# A minibinder against a GFA family protein

The starting design is a 72-residue minibinder that lays two helices against its target, a GFA family protein from Gammaproteobacteria.

Target: MNNKTSTKGQCLCKAVTITTSSMGHDISACHCRMCQTWGGGPLLVVECNEEITIGGNDSVETYHSSEWAERGFCNQCGTHLFYRLKQQNQYFIPIGLFNSHETVAFTTEVFIEEKPSYYSFSETTEKLTGEELFKLYSS

Starting design: QEKEKLKKNKKMFKEMMKKMKKMMKKKKKGKDDDGDSSGVSDDELQDAMMAMFFFLLFLIRRARRRRRRLRR

Backbone model:
């Protein structure tokens, strides 16, 4: 029996909608410099796999941030929509886009060495440096 | 097929890791080296590391979801 819940989100102007039945339950914060520059703070995302529908695709623009990834945003209101792994077609969606949330938990902070000193999260999380991320595959 | 996608994804991850390792080594040595720059910016390296992290999460979480479905 499939118990997956469909979750909906939208940009500020509502021209872009995102619907998914594959939203992950773990929120990750990325403190890297690019995320800070992009949104004025850490990027708080959940994983959404291939079961994702984007409505209003004409209003979606992308910035190809590397060979492997792109950042999507609404071209009407500027709302940040996703970080996407291009070859895997894997989406990471700002949790704030979704109108309601299933049970989620803030579990992971990455690029902790890039986090500015002027904020901290009170949640108990696994805190990883870029180098520690690199080492996870080798174990 | 799902198995073929998984094998392709693992191969791509290994290629990405290999490229990343070279980029990190060049960055550490190349700060003082004028003639050996690969043209990799700090931003591109950081995005590659971010992509690698999220790719690893994708692989781990996909494997865990498949096990849970088989149990149900």
């Amino acid at each position: 029996m499939n118990n997956k819940t469909s979750t909906k989100g939208q940009c500020l102007c509502k021209a872009v909608t995102i619907t998914t039945s594959s939203m992950g339950h773990d929120i990750s914060a990325c403190h890297c410099r690019m995320c800070q520059t992009w949104g004025g703070g850490p990027l708080l995302v959940v994983e959404c796999n291939e079961e994702i529908t984007i409505g209003g695709n004409d209003s979606v623009e992308t910035y190809h941030s590397s060979e492997w990834a792109e950042r999507g945003f609404c071209n009407q209101c500027g709302t940040h929509l996703f970080y996407r792994l291009k070859q895997q077609n894997q989406y990471f969606i700002p949790i704030g886009l979704f109108n309601s949330h299933e049970t989620v938990a803030f579990t992971t902070e990455v690029f902790i060495e890039e986090k500015p000193s002027y904020y901290s999260f009170s949640e108990t999380t696994e805190k990883l440096t870029g180098e520690e991320l690199f080492k996870l595959y080798s174990s | 097929q799902e198995k073929e996608k998984l094998k392709k994804n693992k191969k791509m991850f290994k290629e990405m890791m290999k490229k990343m390792k070279k980029m990190m080594k060049k960055k550490k040595k190349g700060k003082d080296d004028d003639g050996d720059s690969s043209g990799v910016s700090d931003d591109e390296l950081q995005d590659a590391m971010m992509a690698m992290f999220f790719f690893l999460l994708f692989l781990i979480r996909r494997a865990r979801r498949r096990r849970r479905r088989l149990r149900r």

The binder's first helix runs past the target's W68, F134 and Y137. Its second sets nonpolar side chains against the target's strands, while binder Q46 and D47 make polar contacts. Every structure and every shift in binding described here is computed, not measured.

## Trial 1: M50L

What does leucine do in place of the binder's M50?

The modelled interaction gets stronger, and M50L joins the running best. Methionine touches the target's C30, C35, Y83 and F111; leucine keeps only C30 and Y83. Binder Q46, A51 and F53 gain contacts, though others are lost, so the shorter side chain may let the helix settle better.

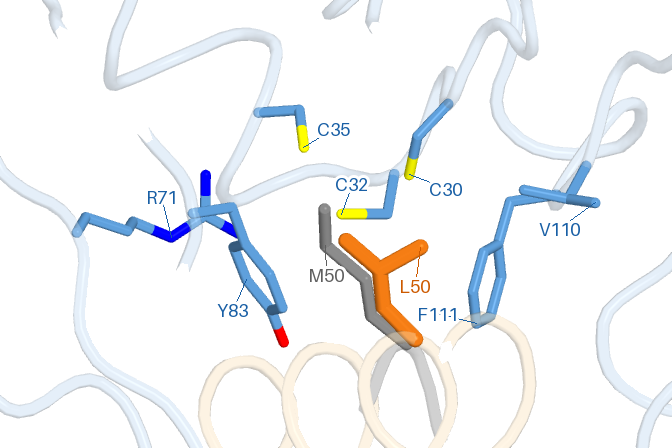
M50L near the target's C30, Y83 and F111, with the old side chain gray, the new one orange and target residues blue. Each close-up shows one of several predicted models, with close polar atoms joined by dashes; the discussion ignores those that don't recur across predictions.

## Trial 2: Q46V

How does valine fare at binder position 46?

It scores below the running best. Glutamine hydrogen-bonds to the target's E114 and R33 backbone. Valine's side chain can form neither bond, which may be why the variant has no reliable placement.

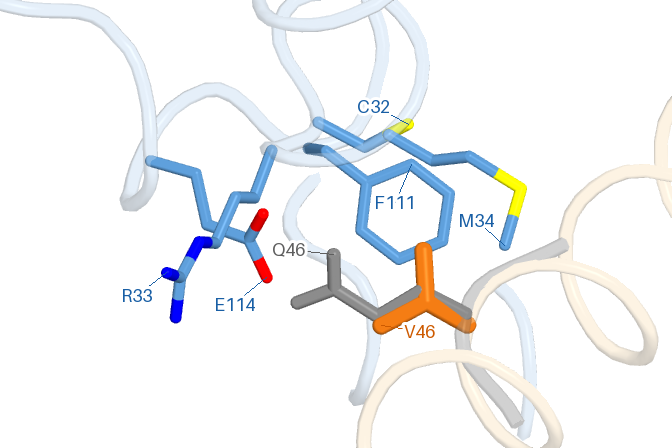
Q46V beside the target's R33 and E114.

## Trial 3: L50S

What happens when the binder's L50 becomes serine?

The modelled interaction weakens. Leucine rests against the target's C30 and Y83, and small, polar serine probably leaves that space underfilled, although the variant's position is uncertain.

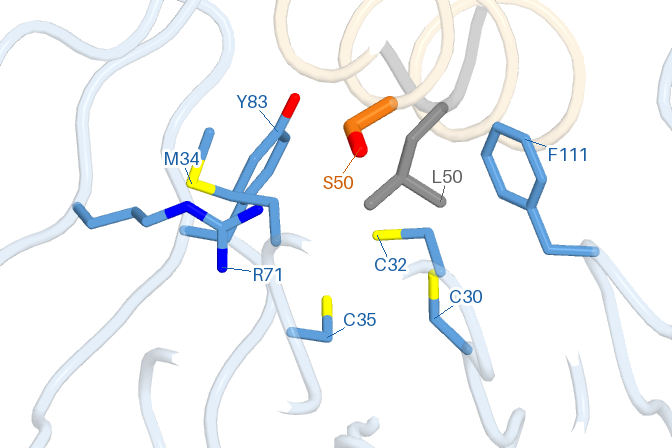
L50S near the target's C30 and Y83.

## Trial 4: N9F

And phenylalanine for the binder's N9?

This scores above the running best and is kept. Asparagine only grazes the target's Q88, whereas the ring lies against it. The broader contact seems to outweigh a lost salt bridge between binder R62 and target E50.

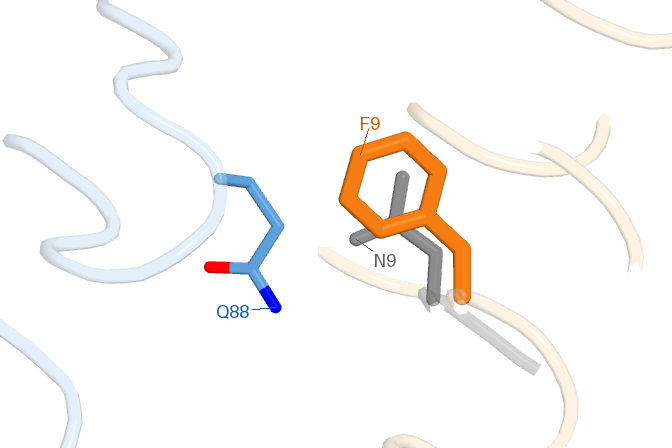
N9F beside the target's Q88.

## Trial 5: A51L/F53K

How do leucine at 51 and lysine at 53 work together?

The pair scores far below the running best, and the binder cannot be placed with confidence. Alanine sits against the target's Y83, and phenylalanine against its T108, V110 and L133. Crowding at the first site or charge at the second could be responsible.

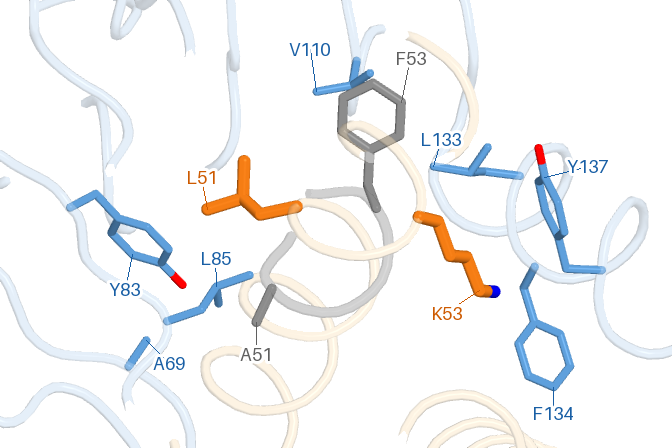
A51L/F53K among the target's Y83, V110 and L133.

## Trial 6: M17F/K19R

What comes of changing the first helix's M17 and K19?

The modelled interaction gets much weaker, with no dependable pose. Methionine touches the target's Y137, while lysine pairs with its E67 and leans on W68. Both changes keep the general chemistry, and the contacts do not explain the drop.

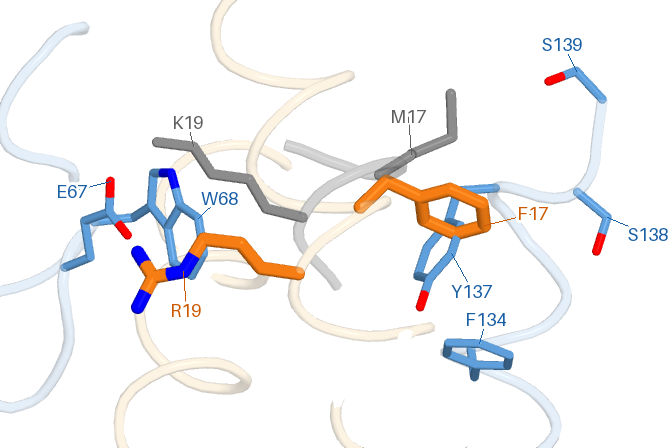
M17F/K19R laid onto the earlier design's pose, near the target's E67, W68 and Y137.

## Trial 7: F55L

What if the binder's F55 becomes leucine?

The variant falls far below the running best. Phenylalanine covers the target's L85 and Q88. The new placement is unreliable, but leucine presumably cannot replace the ring's broad, flat surface.

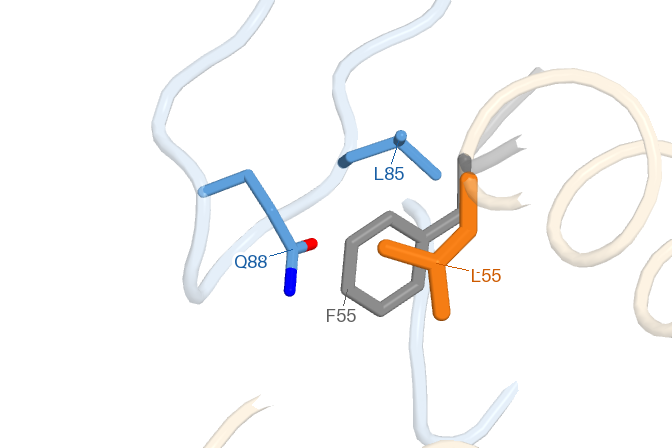
F55L beside the target's L85 and Q88.

## Trial 8: M24R

How does arginine do in place of the binder's M24?

The modelled interaction is much weaker. Methionine lies against the target's F134, whereas arginine merely brushes its E113. The binder moves, and its K19 and M23 lose the target's W68, so the cost may come from displacing the first helix.

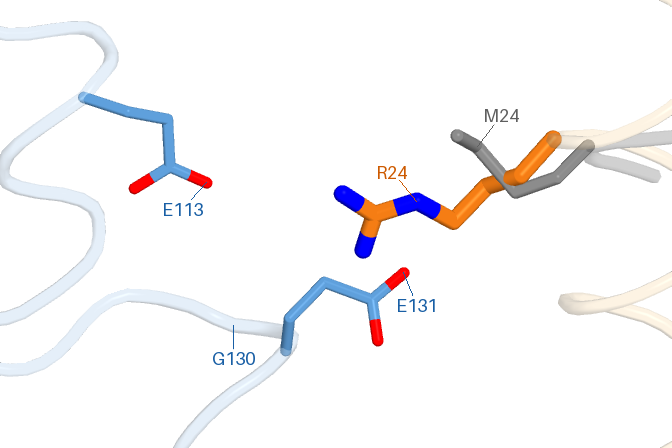
M24R near the target's E113 and E131, with the old binder laid onto the new pose.

## Trial 9: Q46H

What does histidine do at binder position 46?

It scores below the running best. Histidine keeps the hydrogen bond to the target's E114 but loses the one to its R33 backbone. With the valine result, this suggests that glutamine suits the site because it reaches both partners.

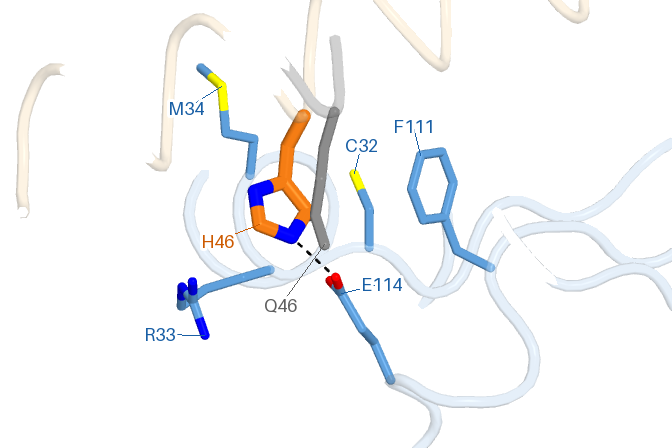
Q46H beside the target's R33 and E114.

## Trial 10: D34G/F58V

What follows from glycine in the binder's loop and valine at 58?

The modelled interaction strengthens, and both changes carry forward. Neither residue at 34 makes lasting contact with the target. At 58, valine trades the target's Q88 for F92 and keeps Q90, which binder F9 now also reaches. Better fit or a more flexible loop could explain the gain.

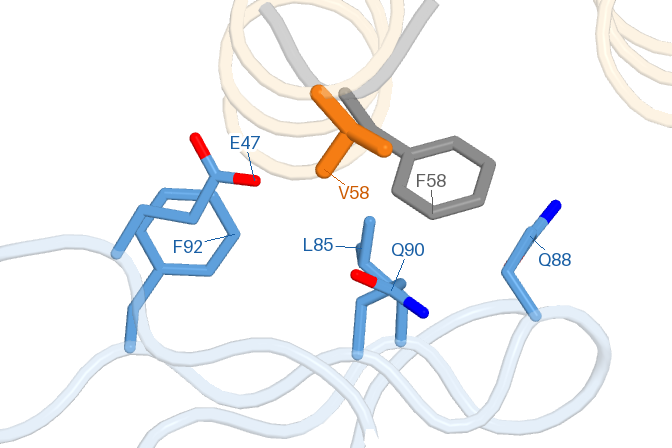
F58V near the target's Q88, Q90 and F92.

## Trial 11: F54L

How does leucine compare with the binder's F54?

It scores far below the running best. Phenylalanine spans the target's V45, Y83, L85 and F92, but leucine reaches only Y83 and F92. The binder shifts and its F9 loses the target's Q88 and Q90, suggesting that the ring at 54 helps seat the whole design.

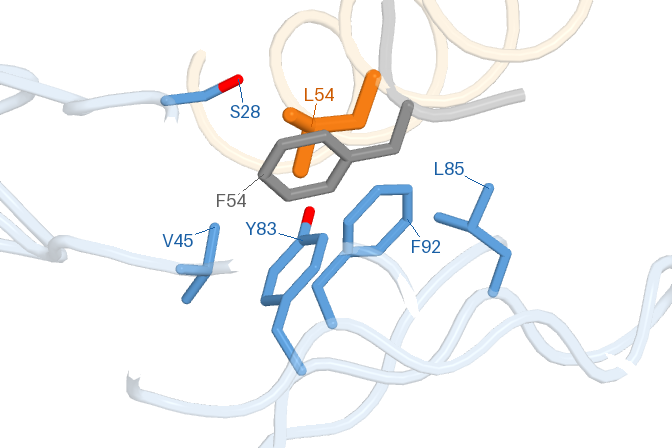
F54L among the target's V45, Y83, L85 and F92.

## Trial 12: A51V

What happens with valine for the binder's A51?

The modelled interaction weakens sharply. Alanine lightly touches the target's W68, A69, Y83 and L85. Valine presses against W68, Y83 and L85, but binder D47 loses its salt bridge to target R71. The added bulk probably wedges the helix out of position.

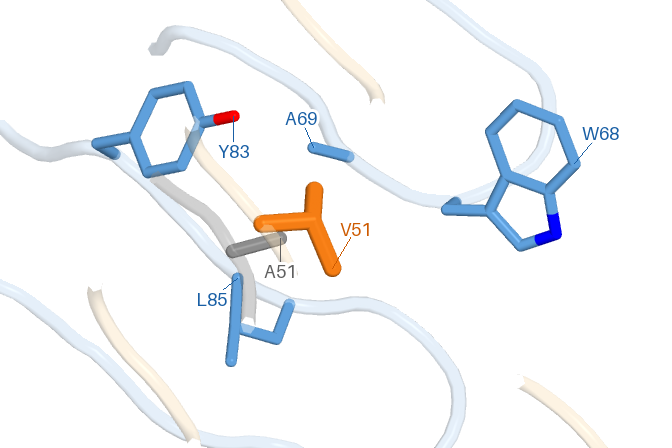
A51V among the target's W68, Y83 and L85.

## Trial 13: L56R

And arginine for the binder's L56?

It scores above the running best and is adopted. Leucine has no consistent partner, while arginine lies against the target's Y137, which binder F13 also regains. Arginine's long chain and flat, charged tip plausibly suit that aromatic ring.

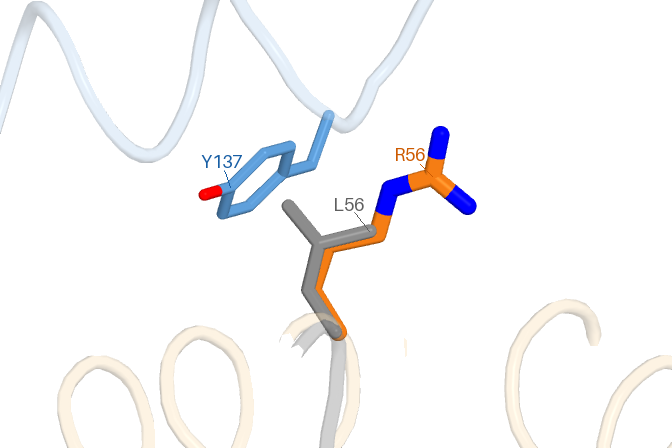
L56R beside the target's Y137.

## Trial 14: M52K/F54L

What does lysine at 52 do alongside leucine at 54?

Together they make the modelled interaction much weaker. Methionine touches the target's L133, F134 and Y137; lysine keeps only Y137. Leucine again loses the target's V45 and L85. F54L was costly alone, so lysine's share is unclear.

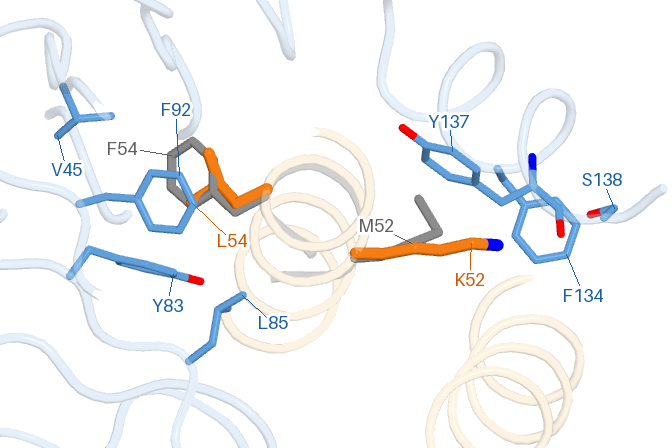
M52K/F54L near the target's V45, L85, F134 and Y137.

## Trial 15: M24R

How does arginine at 24 fare in the current binder?

It scores about level with the running best, which stays unchanged. Arginine now keeps methionine's contact with the target's F134 and adds a salt bridge to its E131. The contrast with trial 8 suggests that the intervening changes help the binder accommodate it.

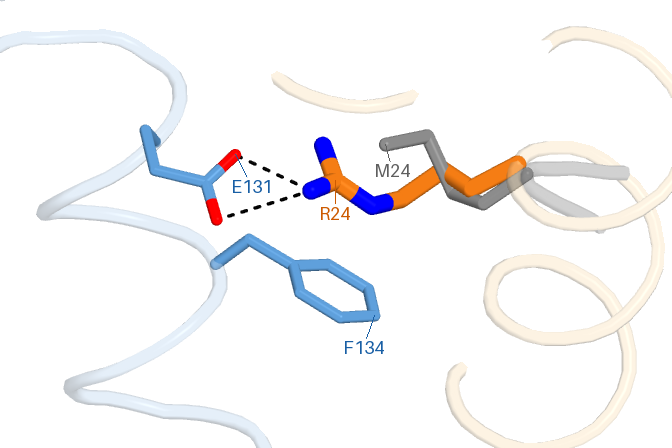
M24R beside the target's E131 and F134.

## Trial 16: K19L/R56A

What comes of leucine at 19 with alanine at 56?

The variant lands far below the running best. Leucine keeps the target's W68 but loses the salt bridge to E67, and alanine touches its L133 instead of Y137. Binder F9 also leaves the target's Q88 and Q90. Either change could drive the decline.

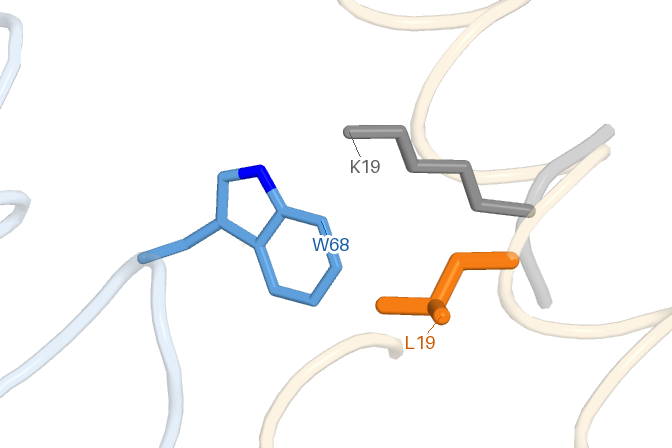
K19L beside the target's W68, with the old binder laid onto the new pose.

## Trial 17: K21M/A51E

How do methionine at 21 and glutamate at 51 fare?

The modelled interaction is far weaker, and no trustworthy placement emerges. Lysine rests on the target's F134, and alanine's backbone hydrogen-bonds to its Y83. Glutamate may crowd the site as valine seems to, while also burying charge, but K21M could contribute.

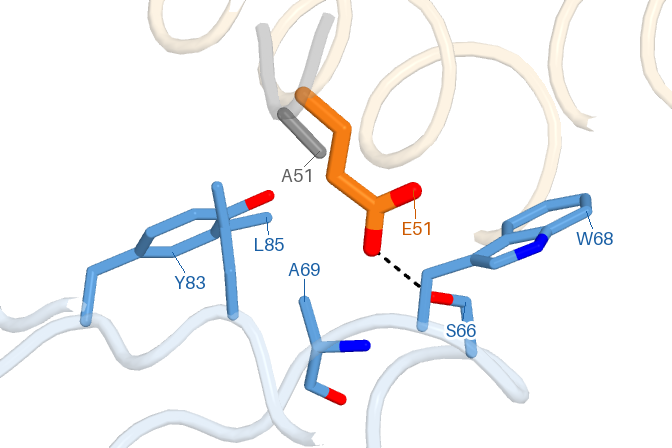
A51E near the target's W68, Y83 and L85.

## The final design

The best design overall comes from trial 13 and carries N9F/D34G/M50L/L56R/F58V. It scores far above the start, with a confidently predicted interface.

Final design: QEKEKLKKFKKMFKEMMKKMKKMMKKKKKGKDDGGDSSGVSDDELQDAMLAMFFFRLVLIRRARRRRRRLRR

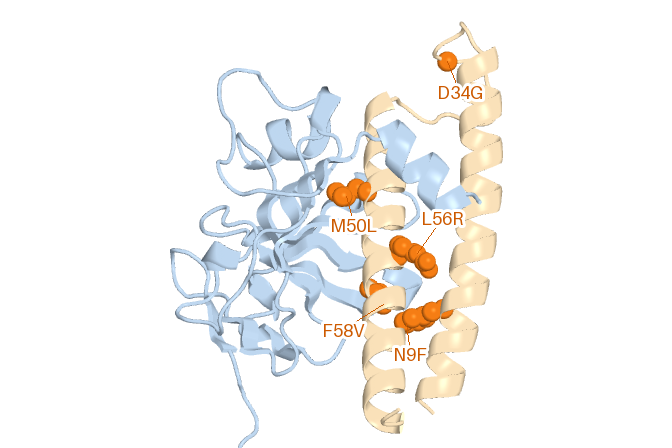
The whole final complex, with the target pale blue, the binder pale orange and side chains that differ from the start as orange spheres.

## What this target wants

The predictions favor a nonpolar core on the binder's second helix: leucine at 50 against the target's C30 and Y83, little bulk at 51, and phenylalanines at 54 and 55 around the target's L85. Beside it, they favor glutamine at 46, linking the target's E114 and R33 backbone. Binder D47 bonds to the target's S65, S66, R71 and Y83, though no trial changes it.

Around this core, the predictions favor phenylalanine at 9 by the target's Q88 and arginine at 56 on its Y137. Valine at 58 and glycine at 34 are supported only as a pair. The first helix's methionines and K19 cover the target's W68 and F134, contacts that several lower-scoring variants partly lose.

The changes the predictions argue against most clearly are enlarging A51, trading F54 or F55 for leucine, putting serine at 50 and replacing Q46 with valine or histidine. Extra contact at one position is no gain if it unseats the rest of the binder.